Reading a nanobody interface with an ABM domain-containing protein

An arginine marks this site on the target, an ABM domain-containing protein. It sits on a strand beside a helical stretch, offering both a charged tip and a long hydrocarbon stem.

Target sequence: MILVVFEAVPTEIGRQTYLEHAAMLGPRLDGVDGFVSVERYENLARPGHLLSLSTWQDMAAVDAWRRDDGHRMAQAVGRSGVFADYRLRIATTLRDYGLNRRAEAPADAL

The binder is a 126-residue nanobody (VHH), which starts as: QVQLQESGGGLVQAGGSLTLSCAVSGLTSSILAIGWFRQAPGKEREFVAAIFWSSGSTYYTDSVKGRFTISRDNAKNTVFLQMNSLKPEDTAVYYCAAMKLENLGNLISERAYDYWGQGTQVTVSS

Predicted starting complex, target first:
């Protein structure tokens, strides 16, 4: 499983453009091969600092989507300057467990 | 804070046309998108179409593409759903709903919509 972590600080002018783009991710990702899930968050201590966490089956799916989504966002950015800052990290999972998902939980995990 | 009132429902013959209106009042600066949903008897409520409040960009579910048009009259704060080539399968209660700017949800998910109208009945006879 591949995680894509996108942290973003939209500009005041670009905030609406980003939020519209983000709302369209669900419809655009529907049925995309290799897509698993996406969730969005706001930092409670730093309002306006946003995070998108997506899960993908492999890097080929990530690269195909990144090119398509990056083209759409670049066209929007060229008109308004959407981000004051952003950071993208792409990672593989080493362990994936939770309260009820226990197969990869360490023996001493809650 | 945002109030929505649908109108324009009724009975129409298959192949006919109908225009629904959604009057939007209250704190409209807080709106990201207005959506139309519908619920047929015994079925789950489903997404139909949406329009982004500021940009005017639109999105449609596949079953209504080419037949339905969503639009907005900025002067009146009214959103329209023009429904053409109506089929009996379009029979449902139609709801307009508003998604707030700070909602981080999916455009087609009813859970992403914060305010709802009371609904208007559309019946398409064969």
């Amino acid at each position: 499983m591949i995680l894509v972590v996108f942290e973003a600080v939209p500009t005041e002018i670009g905030r609406q453009t980003y939020l519209e783009h983000a709302a369209m991710l669900g419809p655009r990702l529907d049925g995309v091969d290799g897509f698993v899930s996406v969730e969005r968050y706001e930092n409670l201590a730093r309002p306006g600092h946003l995070l998108s966490l997506s899960t993908w089956q492999d890097m080929a799916a990530v690269d195909a989507w990144r090119r398509d989504d990056g083209h759409r966002m670049a066209q929007a950015v060229g008109r308004s300057g959407v981000f004051a800052d952003y950071r993208l990290r792409i990672a593989t999972t080493l362990r994936d467990y939770g309260l009820n998902r226990r197969a990869e939980a360490p023996a001493d995990a809650l | 804070q945002v109030q929505l009132q649908e109108s324009g429902g009724g009975l129409v013959q298959a192949g006919g046309s109908l225009t629904l209106s959604c009057a939007v009042s209250g704190l409209t600066s807080s709106i990201l998108a207005i959506g139309w949903f519908r619920q047929a008897p015994g079925k789950e409520r489903e997404f139909v179409a949406a329009i982004f409040w500021s940009s005017g960009s639109t999105y449609y579910t596949d079953s209504v593409k080419g037949r339905f048009t969503i639009s907005r009259d900025n002067a009146k704060n009214t959103v329209f759903l023009q429904m053409n080539s109506l089929k009996p399968e379009d029979t449902a209660v139609y709801y307009c709903a508003a998604m707030k700017l700070e909602n981080l949800g999916n455009l087609i998910s009813e859970r992403a919509y914060d305010y709802w109208g009371q609904g208007t009945q559309v019946t398409v006879s064969s």

Residues are numbered sequentially along each chain, not by an antibody scheme. Every structure and effect described here comes from computation rather than measurement.

At the start, the binder's CDR1 and CDR2 loops meet the target's helical stretch between Gln16 and Pro27. CDR3 touches that stretch too, and reaches the target's Arg40 and Tyr41 on the strand. Each step mutates the best binder so far, called the reference, and is compared with it.

1. Q: Gly105 in CDR3 only grazes the target's Ala23 and Arg40. Does binding survive G105Q intact? A: No, it is predicted to weaken, and the starting design remains the reference. Glutamine makes the same faint contacts, so these do not explain the loss. The loop may need glycine's backbone freedom.

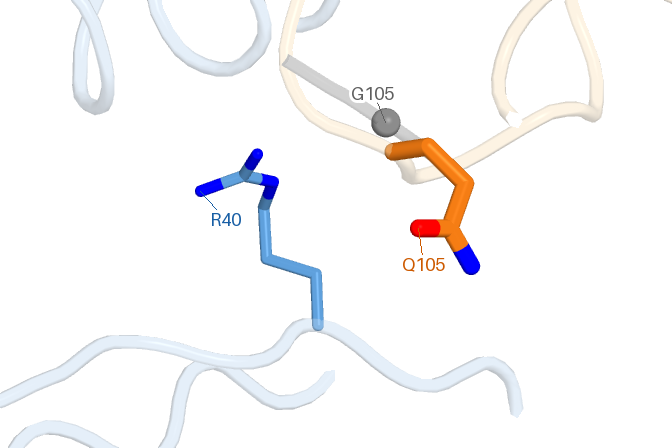
G105Q beside target Arg40, with the old residue in gray, the new one in orange and the target in blue. The close-ups each come from a single predicted structure, whose polar contacts are dashed; the text counts only contacts that most of the models share.

2. Q: Asn106 in CDR3 rests against the target's Gly26. Does N106W favour or disfavour binding? A: It favours predicted binding, and this variant becomes the reference. Tryptophan contacts target Ala23, Leu25, Gly26, Pro27, Val38 and Arg40. Its broad ring probably helps by bridging the helical stretch and the strand. Elsewhere, binder Leu107 gains contact with target Met24, while binder Tyr59 loses target Pro27.

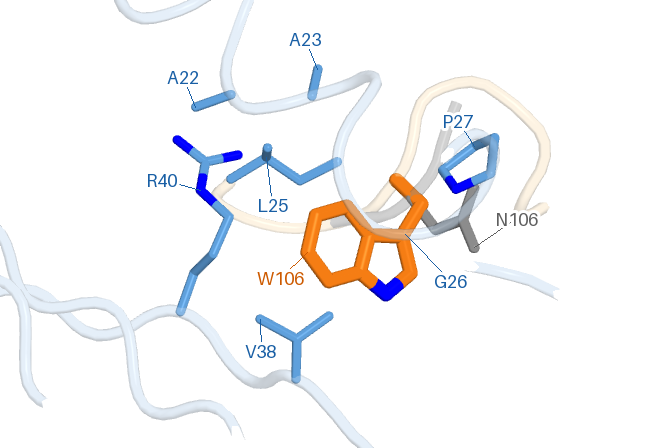
N106W among target Ala23, Leu25, Gly26, Pro27, Val38 and Arg40.

3. Q: In CDR2, Phe52 lies against the target's Glu20 and Met24, and Ser55 hydrogen-bonds to that glutamate. With F52Y and S55I together, does binding drop? A: Yes, predicted binding drops sharply, and neither mutation is kept. The binder can no longer be placed reliably. Isoleucine lacks serine's hydroxyl, and tyrosine adds one to a packed ring, so either could be responsible.

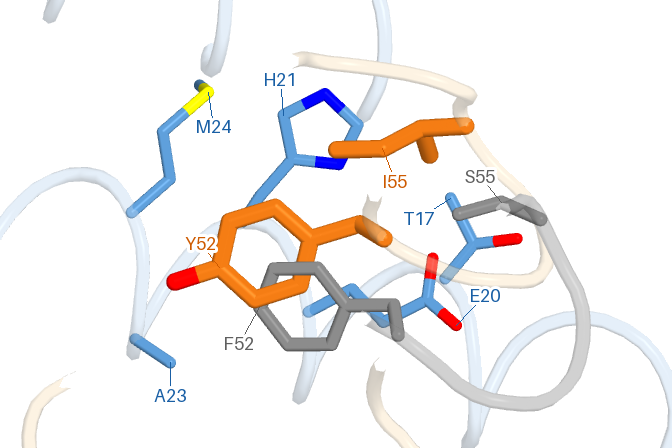
F52Y and S55I near target Thr17, Glu20, His21, Ala23 and Met24.

4. Q: Binder Phe52 meets target Glu20 and Met24, while Ile108 in CDR3 leans on target Pro27. Does binding survive F52W with I108M intact? A: No, it is predicted to weaken greatly, and the reference stands. No trustworthy arrangement of the complex emerges. The larger ring may crowd the helix, or flexible methionine may fit the proline poorly, but the pair cannot tell us which.

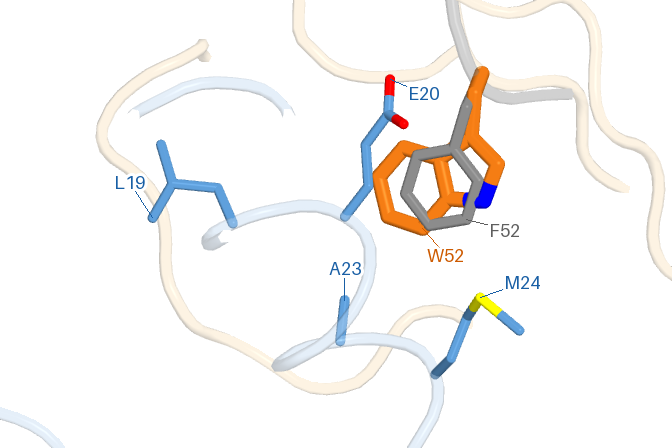
F52W with target Leu19, Glu20, Ala23 and Met24.

5. Q: Leu104 in CDR3 touches target Arg40, Tyr41 and Glu42, with a backbone hydrogen bond to Arg40, and binder Trp106 spans helix and strand. Does L104F with W106R favour or disfavour binding? A: It strongly disfavours predicted binding, so both are discarded. The binder's position becomes uncertain. Losing the tryptophan ring and bringing positive charge near target Arg40 are plausible costs, though this step isolates neither mutation.

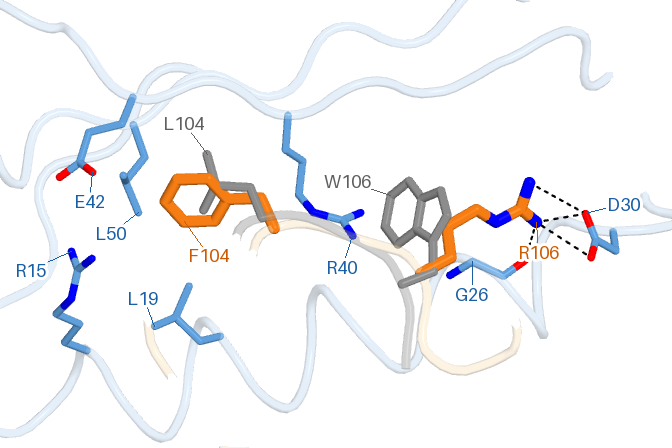
W106R and L104F with nearby target residues, including Leu19, Gly26, Arg40 and Glu42.

6. Q: Ser54 in CDR2 sits against target Gln16. In the S54Y variant, does binding drop? A: No, predicted binding holds about steady, and the reference keeps serine. Tyrosine retains the contact and adds a backbone hydrogen bond to target Glu20. The position seems to have room for bulk, but an extra bond need not bring a gain.

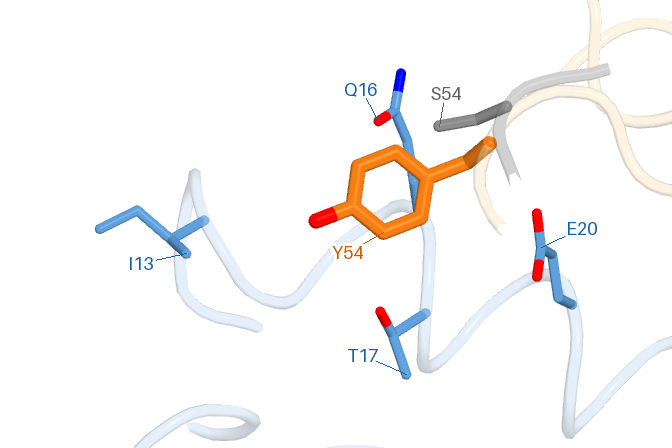
S54Y beside target Ile13, Gln16, Thr17 and Glu20.

7. Q: Leu101 in CDR3 contacts target Gln16 and Leu19. Does binding survive L101K intact? A: Yes, it is predicted to stay essentially intact, though the mutation is not carried forward. Lysine only brushes those two residues, which suggests that close packing here contributes little.

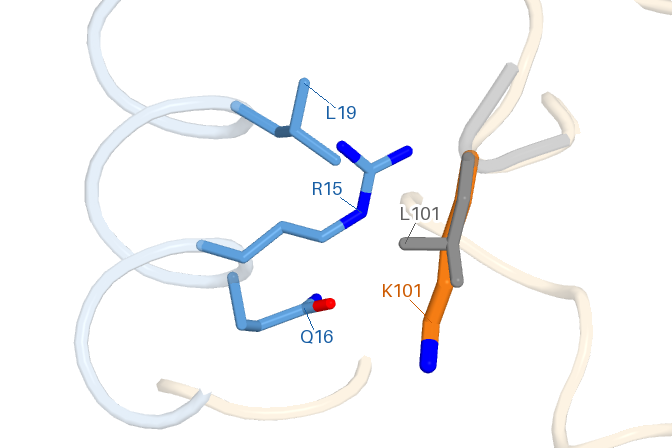
L101K near target Arg15, Gln16 and Leu19.

8. Q: Binder Ser54 touches target Gln16, and binder Trp106 covers the patch between target Ala23 and Arg40. Does S54Q with W106T favour or disfavour binding? A: It disfavours modelled binding, leaving the reference unchanged. Gln54 keeps the old contact and adds a hydrogen bond to target Thr17 and a backbone one to Glu20, and binder Tyr59 regains target Pro27. Thr106, however, merely skims the patch. Lost ring packing is the likelier cause, although the mutations are not tested apart.

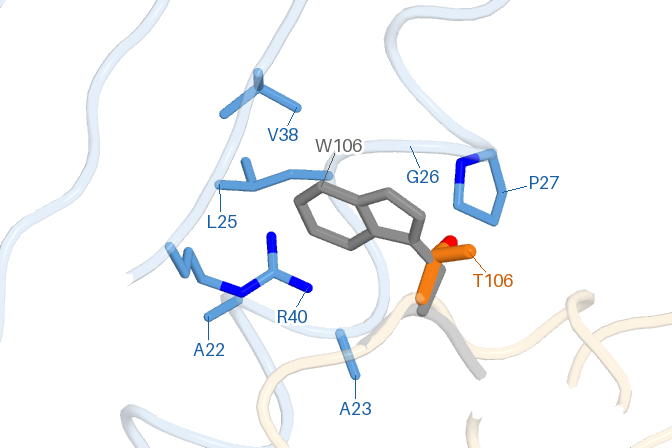
W106T among target Ala23, Leu25, Gly26, Pro27, Val38 and Arg40.

9. Q: Binder Leu104 lies along target Arg40, Tyr41 and Glu42. With L104F alone, does binding drop? A: Yes, it drops in the prediction, so leucine stays. Phenylalanine keeps the backbone bond to target Arg40 and reaches Leu19 and Leu50, but loses Tyr41. A rigid ring may follow this strand less well. The loss is smaller than in step 5, suggesting that W106R adds harm there.

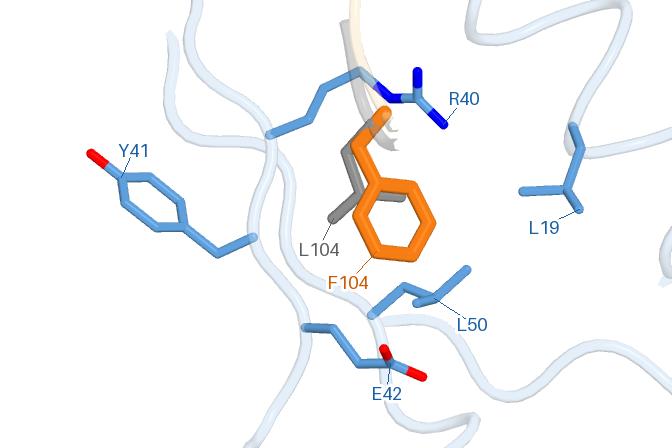
L104F with target Leu19, Arg40, Tyr41, Glu42 and Leu50.

10. Q: The ring of binder Phe52 rests on target Glu20 and Met24. Does binding survive F52E intact? A: No, predicted binding weakens severely, and the mutation is set aside. There is no dependable model of the new contacts. Glutamate removes the ring and would put negative charge beside target Glu20, both probably costly.

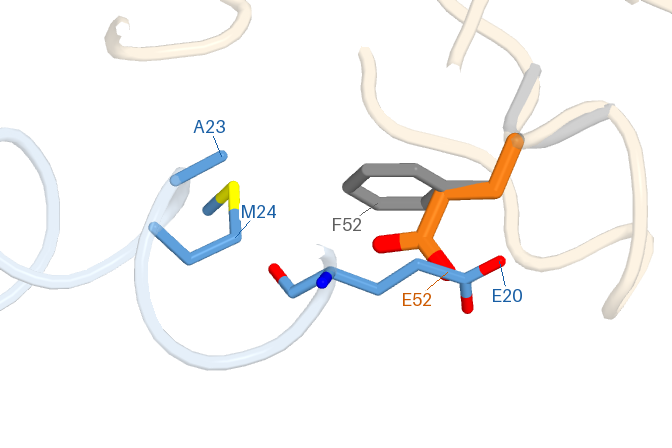
F52E laid onto the earlier design's pose, with target Glu20, Ala23 and Met24.

11. Q: In the reference, Leu104 and Gly105 each form a backbone hydrogen bond with target Arg40, and the leucine packs along the strand to target Glu42. Does L104I with G105Y favour or disfavour binding? A: It heavily disfavours computed binding, and neither is kept. Ile104 holds its bond but loses Glu42, while Tyr105 loses its bond and scarcely reaches target Ala23 and Arg40. As in step 1, the loop may need glycine, though isoleucine's branching could also hurt.

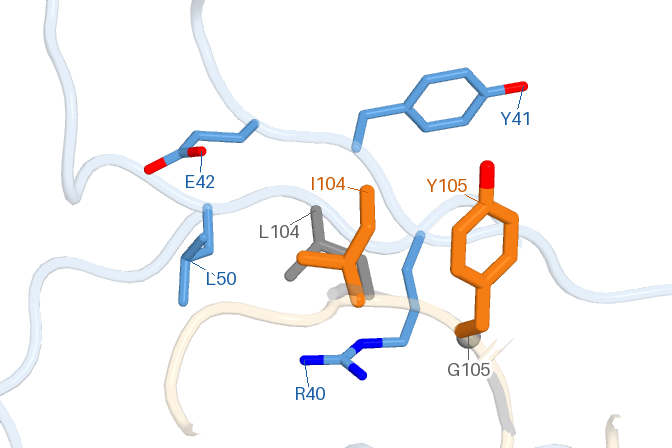
L104I and G105Y beside target Arg40, Tyr41, Glu42 and Leu50.

12. Q: Binder Ser54 contacts target Gln16, while Leu107 in CDR3 touches target Met24 and shares a backbone-to-backbone hydrogen bond with target Ala23. With S54L and L107V, does binding drop? A: No, predicted binding climbs, and both mutations enter the reference. Leu54 keeps its contact and adds a backbone bond to target Glu20, while Val107 preserves both of leucine's interactions. The same new bond brings no gain in step 6, so the contacts alone do not explain the result, and neither mutation can take sole credit.

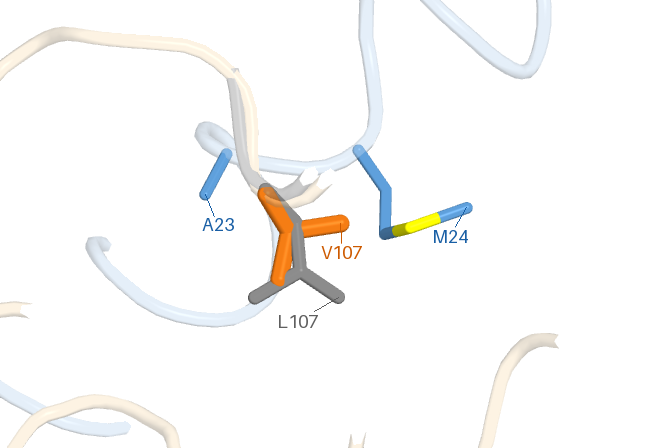
L107V next to target Ala23 and Met24.

13. Q: Tyr59 in CDR2 leans on target Met24. Does binding survive Y59A intact? A: Yes, predicted binding is about the same, and the reference retains tyrosine. Alanine still reaches the methionine, so the ring appears dispensable.

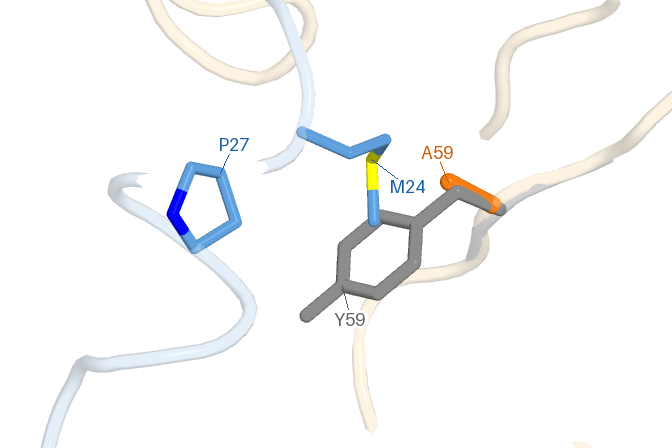
Y59A with target Met24 and Pro27.

14. Q: Binder Phe52 now covers target Glu20, Ala23 and Met24. Does F52R favour or disfavour binding? A: It strongly disfavours predicted binding, so phenylalanine stays. The complex cannot be modelled with confidence. Although arginine could in principle pair with Glu20, both charges fare badly here, which suggests that this surface needs a nonpolar side chain of the right shape.

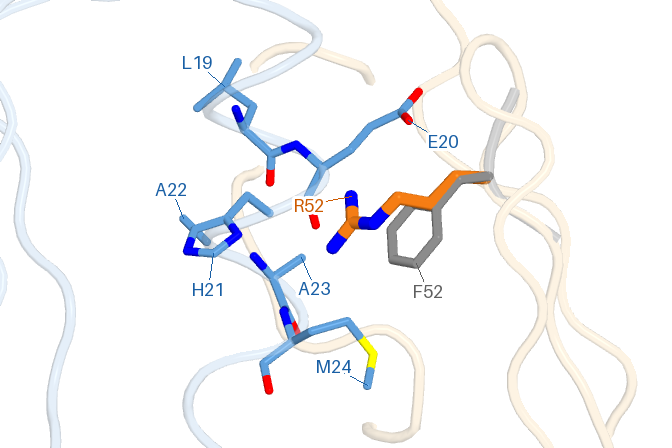
F52R laid onto the earlier design's pose, with target residues Leu19 through Met24.

15. Q: Binder Trp106 bridges helix and strand, and binder Val107 bonds to target Ala23 and touches Met24. When W106N and V107L restore the starting residues, does binding drop? A: Yes, it drops steeply in the prediction, and the reference stands. Asn106 contacts only target Gly26, and Leu107 keeps its bond but packs against Ala23 instead. Binder Leu101 gains target Leu19, but binder Ile31 and Leu54 lose backbone bonds to target Gln16 and Glu20, respectively. Given step 2, losing tryptophan probably accounts for part of the fall.

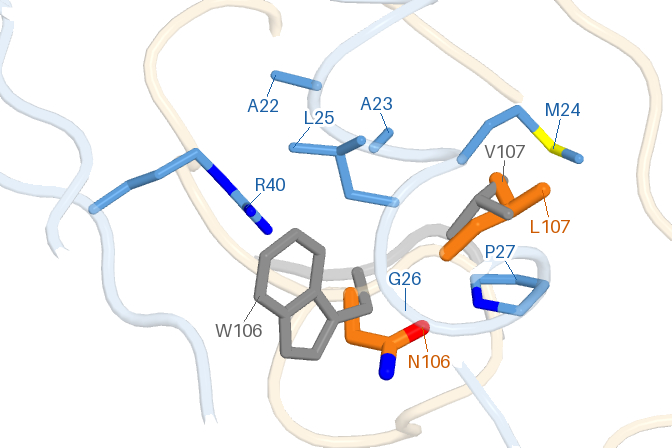
W106N and V107L with target residues Ala22 through Pro27 and Arg40.

16. Q: Binder Leu104 now nestles among target Arg40, Tyr41, Glu42 and Leu50. Does binding survive L104E intact? A: No, it is predicted to weaken greatly, and leucine is retained. Glutamate keeps the backbone bond to Arg40 but gives up the packing and sits close to target Glu42. Repulsion between the two acids probably compounds the loss.

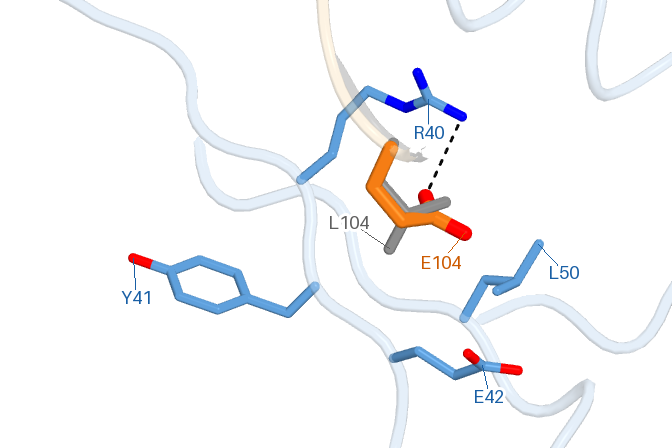
L104E among target Arg40, Tyr41, Glu42 and Leu50.

17. Q: Binder Leu101 touches target Gln16, and binder Val107 lies on target Met24 while bonding to Ala23. Does L101F with V107D favour or disfavour binding? A: It disfavours predicted binding by a wide margin, and neither is adopted. No reliable placement is found. Since position 101 tolerates lysine, a charged aspartate against methionine is the stronger suspect, but crowding by phenylalanine cannot be excluded.

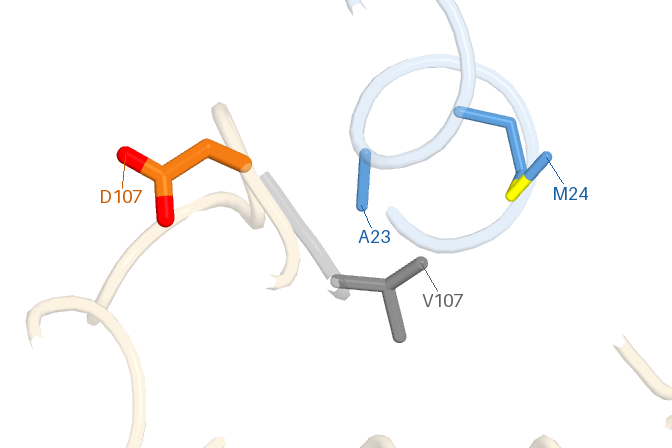
V107D laid onto the earlier design's pose, with target Ala23 and Met24.

The best design is the reference from step 12, carrying S54L, N106W and L107V. It is predicted to bind better than the start, with a confidently modelled interface.

Final sequence: QVQLQESGGGLVQAGGSLTLSCAVSGLTSSILAIGWFRQAPGKEREFVAAIFWLSGSTYYTDSVKGRFTISRDNAKNTVFLQMNSLKPEDTAVYYCAAMKLENLGWVISERAYDYWGQGTQVTVSS

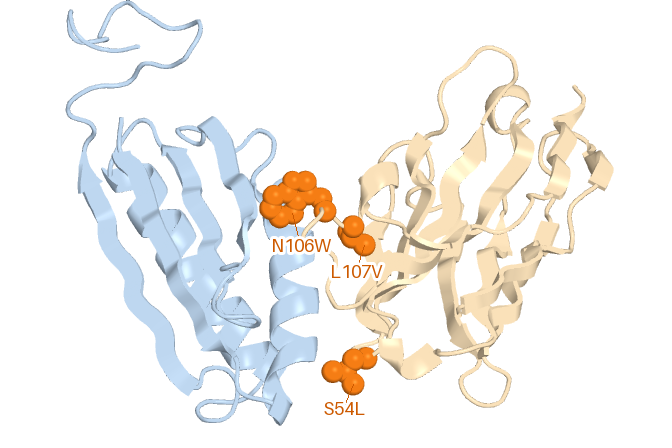
The whole final complex, with the target in pale blue, the binder in pale orange and the side chains that differ from the start as orange spheres.

What does this target want from a binder? In CDR3, the predictions favour tryptophan at 106, spanning the target's helical stretch and its strand at Val38 and Arg40. This is the only gain traced to a single mutation. They also favour leucine at 104 and glycine at 105, both with backbone bonds to target Arg40. Nonpolar Val107 and Ile108 cover target Met24 and Pro27, though neither position is varied alone.

In CDR2, the predictions favour phenylalanine at 52, accompanied in the best design by Leu54 and Ser55 hydrogen-bonding to target Glu20. Binder positions 54, 59 and 101 appear to allow some variety. The changes to avoid, as modelled, are charge at 52, an acid or aromatic ring at 104, a bulky side chain at 105, and a small polar residue in place of the broad ring at 106.